Side-chain changes in a minibinder against HypC

The binder covers a surface of the gammaproteobacterial hydrogenase maturation protein HypC formed by its N-terminal residues, several strands and loops, and one face of a helix. The 82-residue minibinder meets this largely nonpolar surface with its first and third helices.

Target sequence: MCLAIPMKIIELSNNIANCEAAGVRREVSVQLLLDQTIEVGDYILVHLGYAIQKIPAPDAVASRKTYDDMRAALALSKSPRRGKDHA

Starting binder: EARIDRLFATADRLITMAIEEMGRGSSSLKRRLERELRDAERDKREGQRELERSGTGDEVAAGFYEGVDLQLRFARAAIARL

This is the structural model for those sequences.
Amino acid sequence: MCLAIPMKIIELSNNIANCEAAGVRREVSVQLLLDQTIEVGDYILVHLGYAIQKIPAPDAVASRKTYDDMRAALALSKSPRRGKDHA
Amino acid sequence: EARIDRLFATADRLITMAIEEMGRGSSSLKRRLERELRDAERDKREGQRELERSGTGDEVAAGFYEGVDLQLRFARAAIARL
Repeated sequence: MCLAIPMKIIELSNNIANCEAAGVRREVSVQLLLDQTIEVGDYILVHLGYAIQKIPAPDAVASRKTYDDMRAALALSKSPRRGKDHA
Repeated sequence: EARIDRLFATADRLITMAIEEMGRGSSSLKRRLERELRDAERDKREGQRELERSGTGDEVAAGFYEGVDLQLRFARAAIARL
């Protein structure tokens, strides 16, 4: 399951953005956003290594609660027979 | 759980197909993805109503439906760019 995740642009060069979310950095292609103005500090929605759209900062920040709730729900949904933890 | 897993998979597929088609401008693909998105949104609402009617107060399932809703909204935005 691959989620589309808001990430913050830390560095922007050519058609590649270095982005960060929750302490994780990724290089992301911005070739789908060339018709838009993007800057370092902007939030973008990332899926499969591509920036799909620019997201207003309040919306990106608000989405974090949803992702945190999902992570908590996933941890609780594992059954002892099927939800074996991996180190 | 099976419904939630299907909905996450559907959102992933819709977003992925929209990414692959960005810049091509195919009206028939856009219409197909919009239809599939509407079907997924309806399926999500049906699951949410079933959860509410159950009266269980299952916060795990409720949290997953919030995540599904967010992913489907992202799919809608991606499809709108086609």

All structures and outcomes here are computed, and none has been measured. Each variant is compared with its parent, the best design up to that point.

1. The change p.Phe74Ala removes a ring from binder helix 3 that rests on target Ala4 and Leu45. The variant outperforms the starting design by a wide margin in silico and becomes the parent. Ala74 only grazes target Ala4, Leu45 and Ile52. Elsewhere, binder Val60 leaves target Leu76, binder Arg81 loses its hydrogen bond to the target Ile52 backbone, and binder Glu66 is no longer near target Asp69. The helix may settle differently, easing repulsion between those two acids.

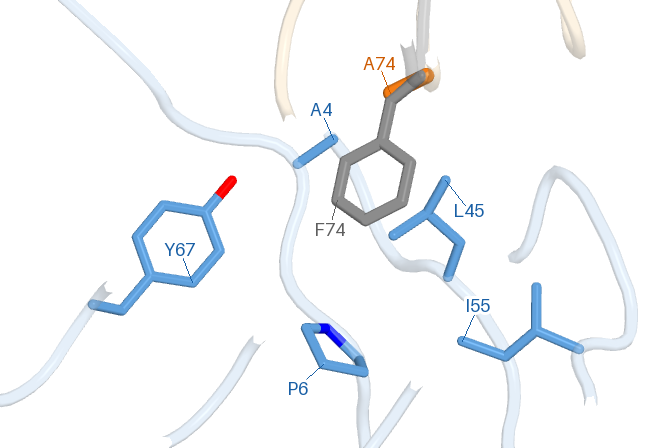
The p.Phe74Ala site, with the old side chain gray, the new one orange, and target residues including Ala4 and Leu45 blue. These views use one predicted model apiece and draw its polar contacts as dashes; the text counts only contacts that most of the models share.

2. In helix 1, p.Thr16Glu replaces a threonine that hydrogen-bonds to target His47 and lies against Leu48. Predicted binding is far worse. The complex cannot be modelled reliably, but a long, charged side chain probably fits poorly here.

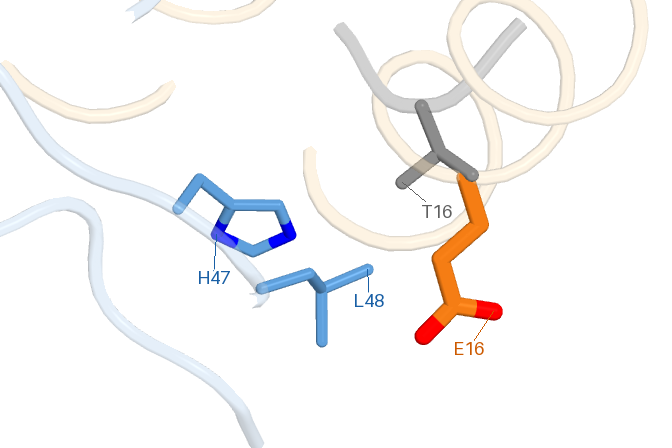
The change p.Thr16Glu beside target His47 and Leu48.

3. Binder Gln71, in helix 3, touches target Leu3 and Ala4 and hydrogen-bonds to the Ala4 backbone and to Tyr67. With p.Gln71Met, the design underperforms badly in silico. No dependable binding arrangement emerges, perhaps because methionine has the reach of glutamine but cannot replace its amide's hydrogen bonds.

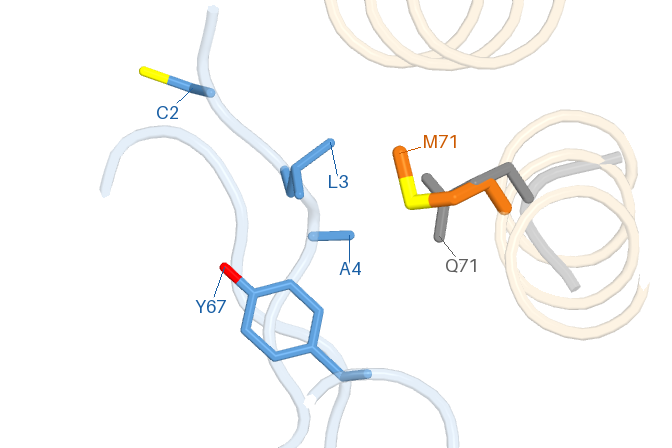
Target Leu3, Ala4 and Tyr67 around p.Gln71Met.

4. The change p.Asp12Val alters a helix 1 residue that sits against target Cys2 and hydrogen-bonds to its backbone and to His47. This variant is predicted to bind much worse. Its placement is uncertain, and the loss of those polar links is a plausible cause.

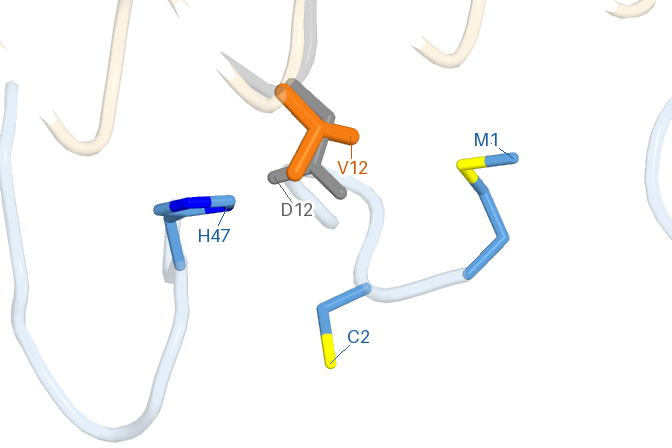
The change p.Asp12Val near target Met1, Cys2 and His47.

5. With p.Gln71Val, a short, branched side chain replaces the glutamine that meets target Leu3, Ala4 and Tyr67. In silico, the variant falls far behind the parent. As with methionine, the binder finds no convincing position, suggesting that nonpolar bulk cannot stand in for the amide.

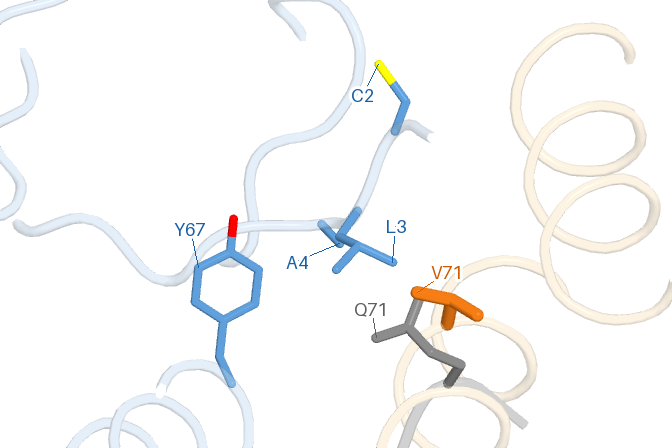
The p.Gln71Val site with target Leu3, Ala4 and Tyr67.

6. The change p.Thr16Asp puts a short acid where threonine contacts target His47 and Leu48. Much worse binding is predicted. There is no trustworthy structure to inspect, but similar results for acids of two lengths suggest that a charge beside the leucine matters more than size.

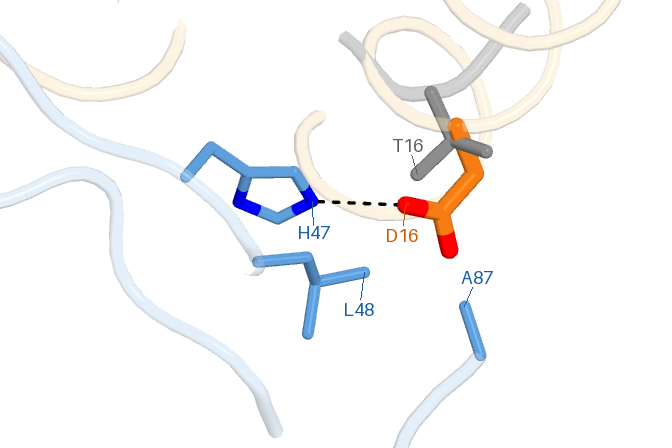
Target His47 and Leu48 next to p.Thr16Asp.

7. At the binder's N-terminus, p.Glu1Ser replaces a residue with no lasting target contact. The variant outperforms the parent in silico, and Ser1 is carried forward with Ala74. Serine also stays clear of the target, so the contacts do not explain the gain.

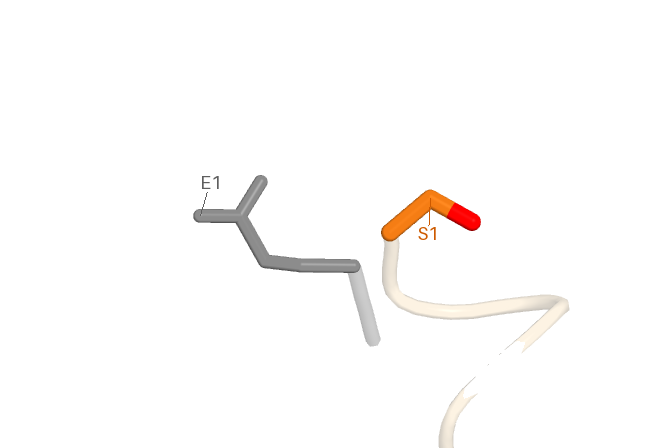
The change p.Glu1Ser, with no target residue close enough to draw.

8. Binder Ile15 leans on target His47 from helix 1, and p.Ile15Thr makes it smaller and more polar. The design underperforms heavily in silico. Threonine still touches His47, so the likely cost is poorer nonpolar coverage of the ring.

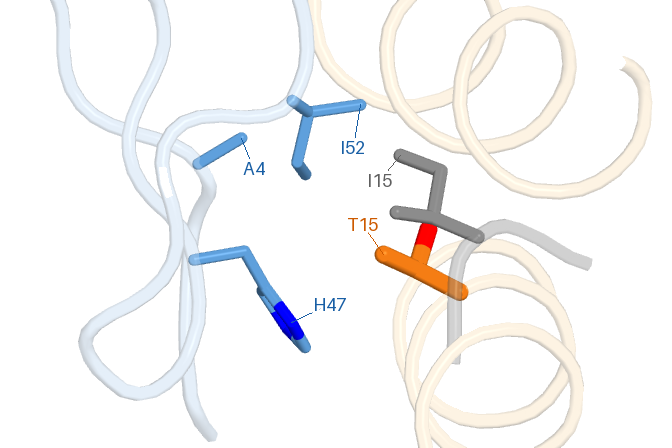
The p.Ile15Thr site among target Ala4, His47 and Ile52.

9. In helix 3, p.Leu70Met exchanges a leucine lying along Ser63, Thr66 and Tyr67 of the target helix. The variant is predicted to bind worse. Methionine keeps Ser63 and Tyr67 but loses Thr66, suggesting that branched leucine fills this patch more fully.

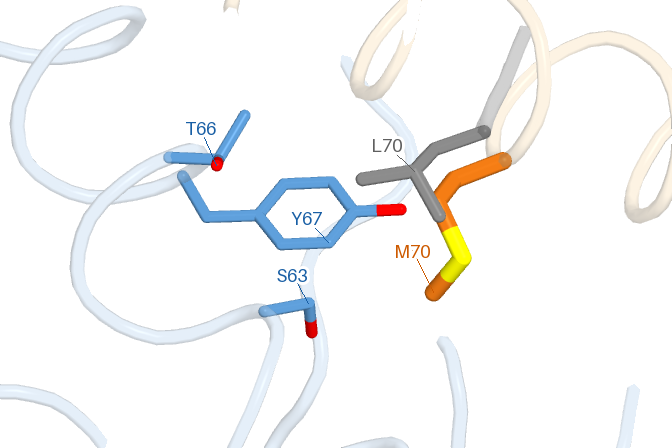
The change p.Leu70Met against target Ser63, Thr66 and Tyr67.

10. The change p.Gly23Leu adds a side chain to helix 1 where glycine makes no consistent target contact. Predicted binding is far better, and this variant becomes the parent. Leu23 nestles against target Gln31, Leu32 and Tyr50, probably burying more nonpolar surface. Leucine also favors a helix more than glycine does, which may contribute.

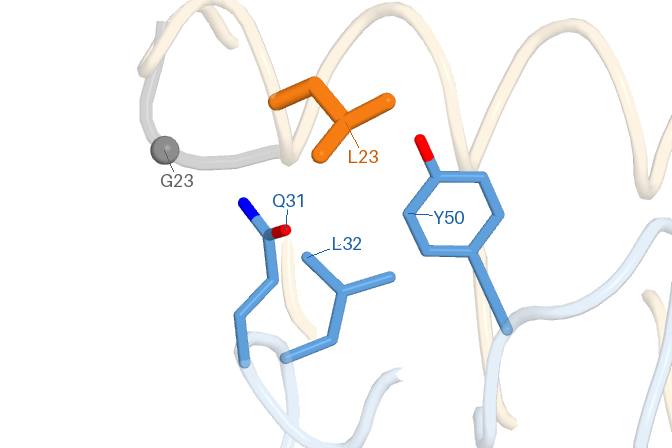
The change p.Gly23Leu with target Gln31, Leu32 and Tyr50, the old binder superimposed on the new pose.

11. In helix 3, p.Asp69Glu lengthens a binder acid that has no regular partner on the target. Predicted binding is about the same, and the parent stays. Glutamate finds no partner either, as might be expected for a conservative change outside the interface.

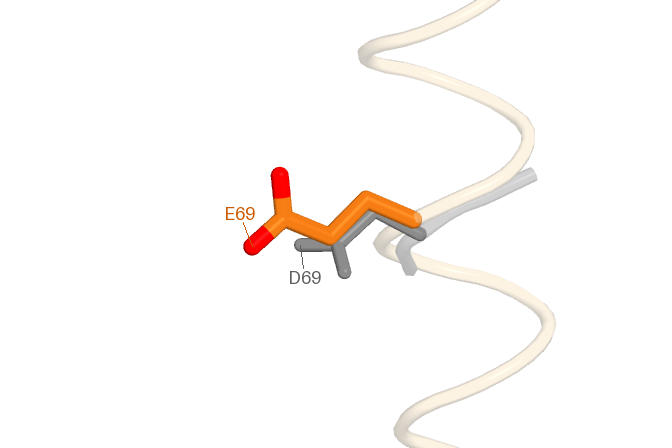
The binder's p.Asp69Glu site, with no target residue within drawing range.

12. The change p.Ala74Phe restores the ring where alanine now brushes target Ala4, Leu45, Ile52 and Gln53. The variant roughly matches the parent in silico, so Ala74 remains. Phenylalanine presses on target Ala4, Pro6 and Leu45. Binder Val60 gains target Ala73 and Leu76, binder Glu66 again approaches target Asp69, and binder Ile19 loses target Leu32. Alanine's earlier advantage appears to depend on the rest of the binder, which now includes Ser1 and Leu23.

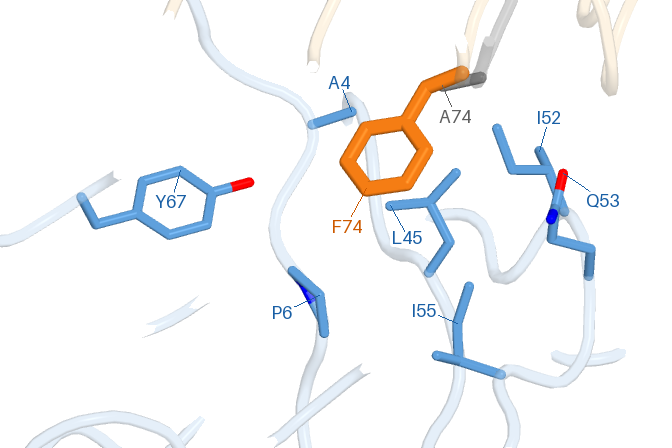
Target Ala4, Pro6 and Leu45 around p.Ala74Phe.

13. Binder Phe64, in helix 3, rests on target Ala73, and p.Phe64Arg trades its ring for a positive charge. The prediction hardly moves, and the change is not kept. Arginine makes no stable target contact, implying that the ring's contact contributes little.

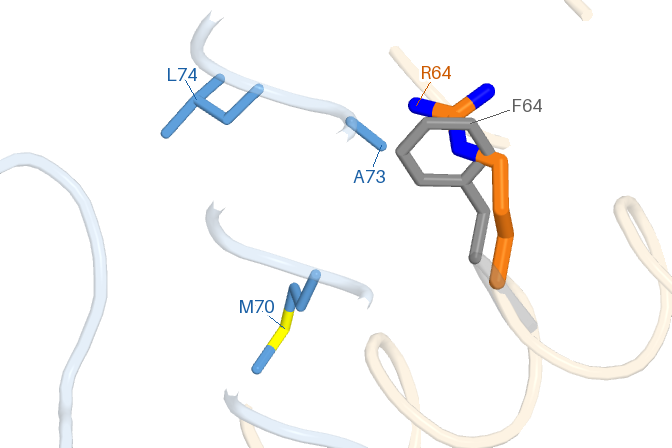
The change p.Phe64Arg near target Met70, Ala73 and Leu74.

14. In a binder loop, p.Asp58Ala removes an acid that just skims target His86. The design performs about as well as the parent in silico and is set aside. Alanine loses that faint contact, apparently at little cost.

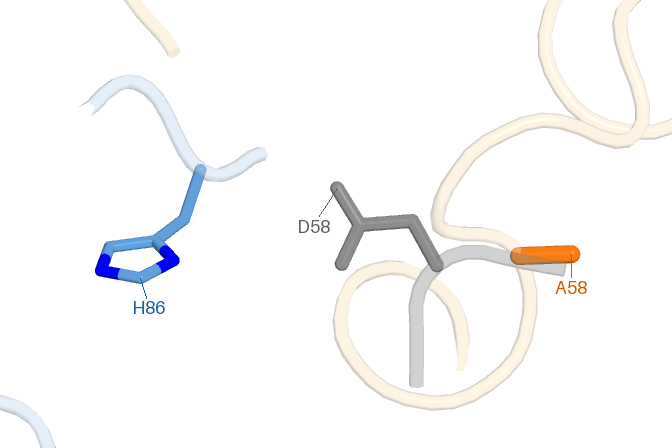
The p.Asp58Ala site and target His86.

15. The change p.Asp58Asn turns the same acid, at the edge of target His86, into a neutral amide. Predicted binding is essentially unchanged, leaving the parent in place. Asn58 has no persistent target contact, and binder Phe64 picks up His86 without evident benefit.

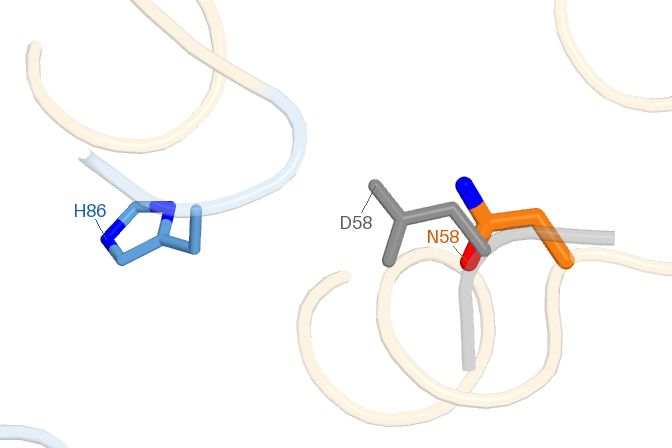
Target His86 alongside p.Asp58Asn.

16. In the current parent, binder Asp12 touches target Cys2 and hydrogen-bonds to His47. The p.Asp12Leu variant underperforms in silico. Leucine reaches target Met1, Cys2, Leu3 and His47, but this broader packing seemingly fails to repay the lost hydrogen bond.

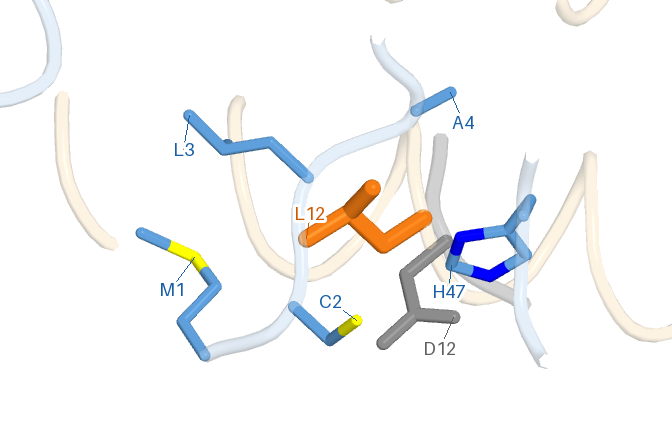
The change p.Asp12Leu among target Met1, Cys2, Leu3 and His47.

17. With p.Asp12Tyr, an aromatic ring replaces that aspartate between target Cys2 and His47. Binding is predicted to be worse. Tyrosine lies against target Cys2, His47 and Leu48, while binder Phe64 gains target His86. The hydrogen bond to His47 is absent, a loss that could also account for the valine and leucine results.

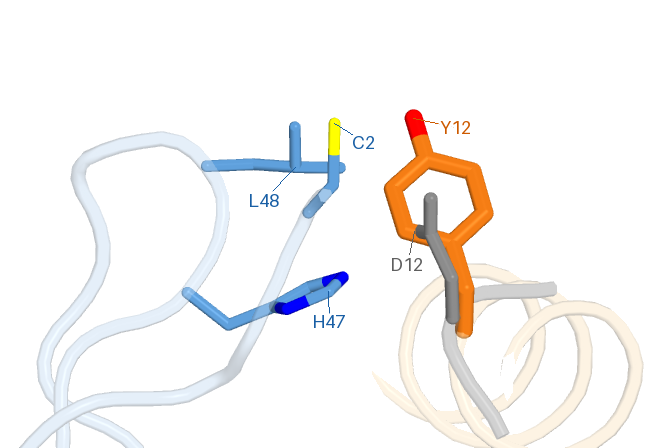
Target Cys2, His47 and Leu48 around p.Asp12Tyr.

18. The change p.Asp58His places an imidazole in the binder loop, where aspartate lightly meets target His86. The variant is about level with the parent in silico and is not adopted. Like alanine and asparagine, histidine fails to engage the target, suggesting a tolerant position.

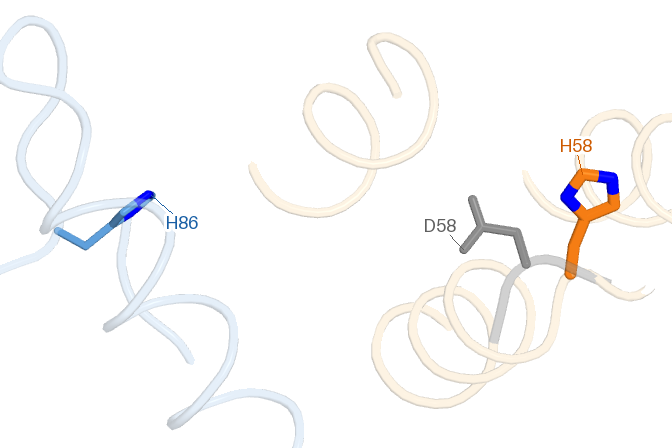
The change p.Asp58His with target His86.

19. In helix 3, p.Ala77Thr enlarges a residue in marginal contact with target Gln53. Predicted binding is much the same, so alanine stays. Threonine sits more firmly against Gln53, but the added contact appears to be worth little.

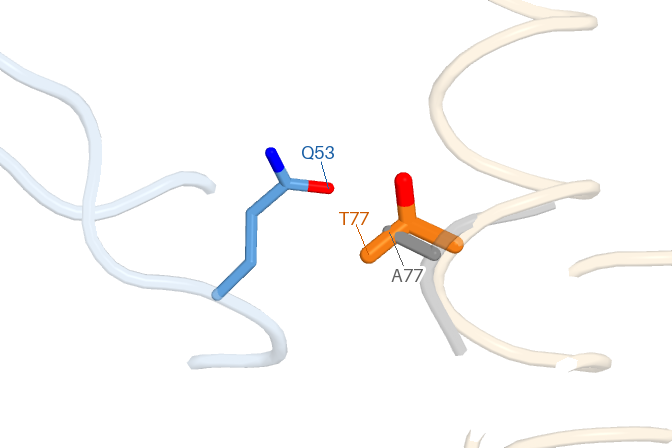
The p.Ala77Thr site facing target Gln53.

The best design overall is variant 10, which carries p.Glu1Ser + p.Gly23Leu + p.Phe74Ala. It is predicted to bind far better than the starting design, and its interface is modelled with confidence.

Final binder: SARIDRLFATADRLITMAIEEMLRGSSSLKRRLERELRDAERDKREGQRELERSGTGDEVAAGFYEGVDLQLRAARAAIARL

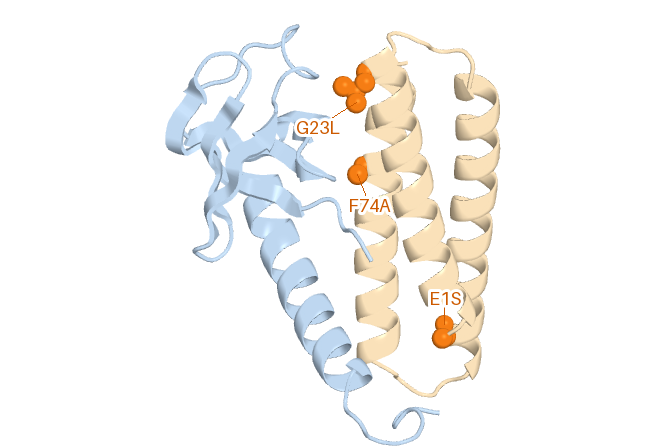
The whole final complex, with the target pale blue, the binder pale orange and the side chains that differ from the start as orange spheres.

Against HypC, the predictions favor a few well-placed polar groups within broad nonpolar packing. Binder Asp12 and Thr16 hydrogen-bond to target His47, and binder Gln71 to the target Ala4 backbone. Branched nonpolar side chains suit the surrounding binder positions: Ile15 on target His47, Leu70 on the target helix, and Leu23 on target Gln31, Leu32 and Tyr50. Binder Phe8, Ile19 and Met22 add packing, and Arg81 forms a salt bridge with target Asp35, though no variant tests these positions.

The predictions argue against hydrophobic or aromatic replacements at binder position 12, nonpolar ones at 71, acids at 16, threonine at 15 and methionine at 70. They prefer serine to glutamate at position 1, for no visible reason, and rate alanine at 74 about equal to or far above phenylalanine, depending on the background. Positions 58, 64, 69 and 77 tolerate the changes tried. Overall, they favor extending nonpolar contact toward target Leu32 and Tyr50 while preserving the hydrogen bonds to target His47 and Ala4.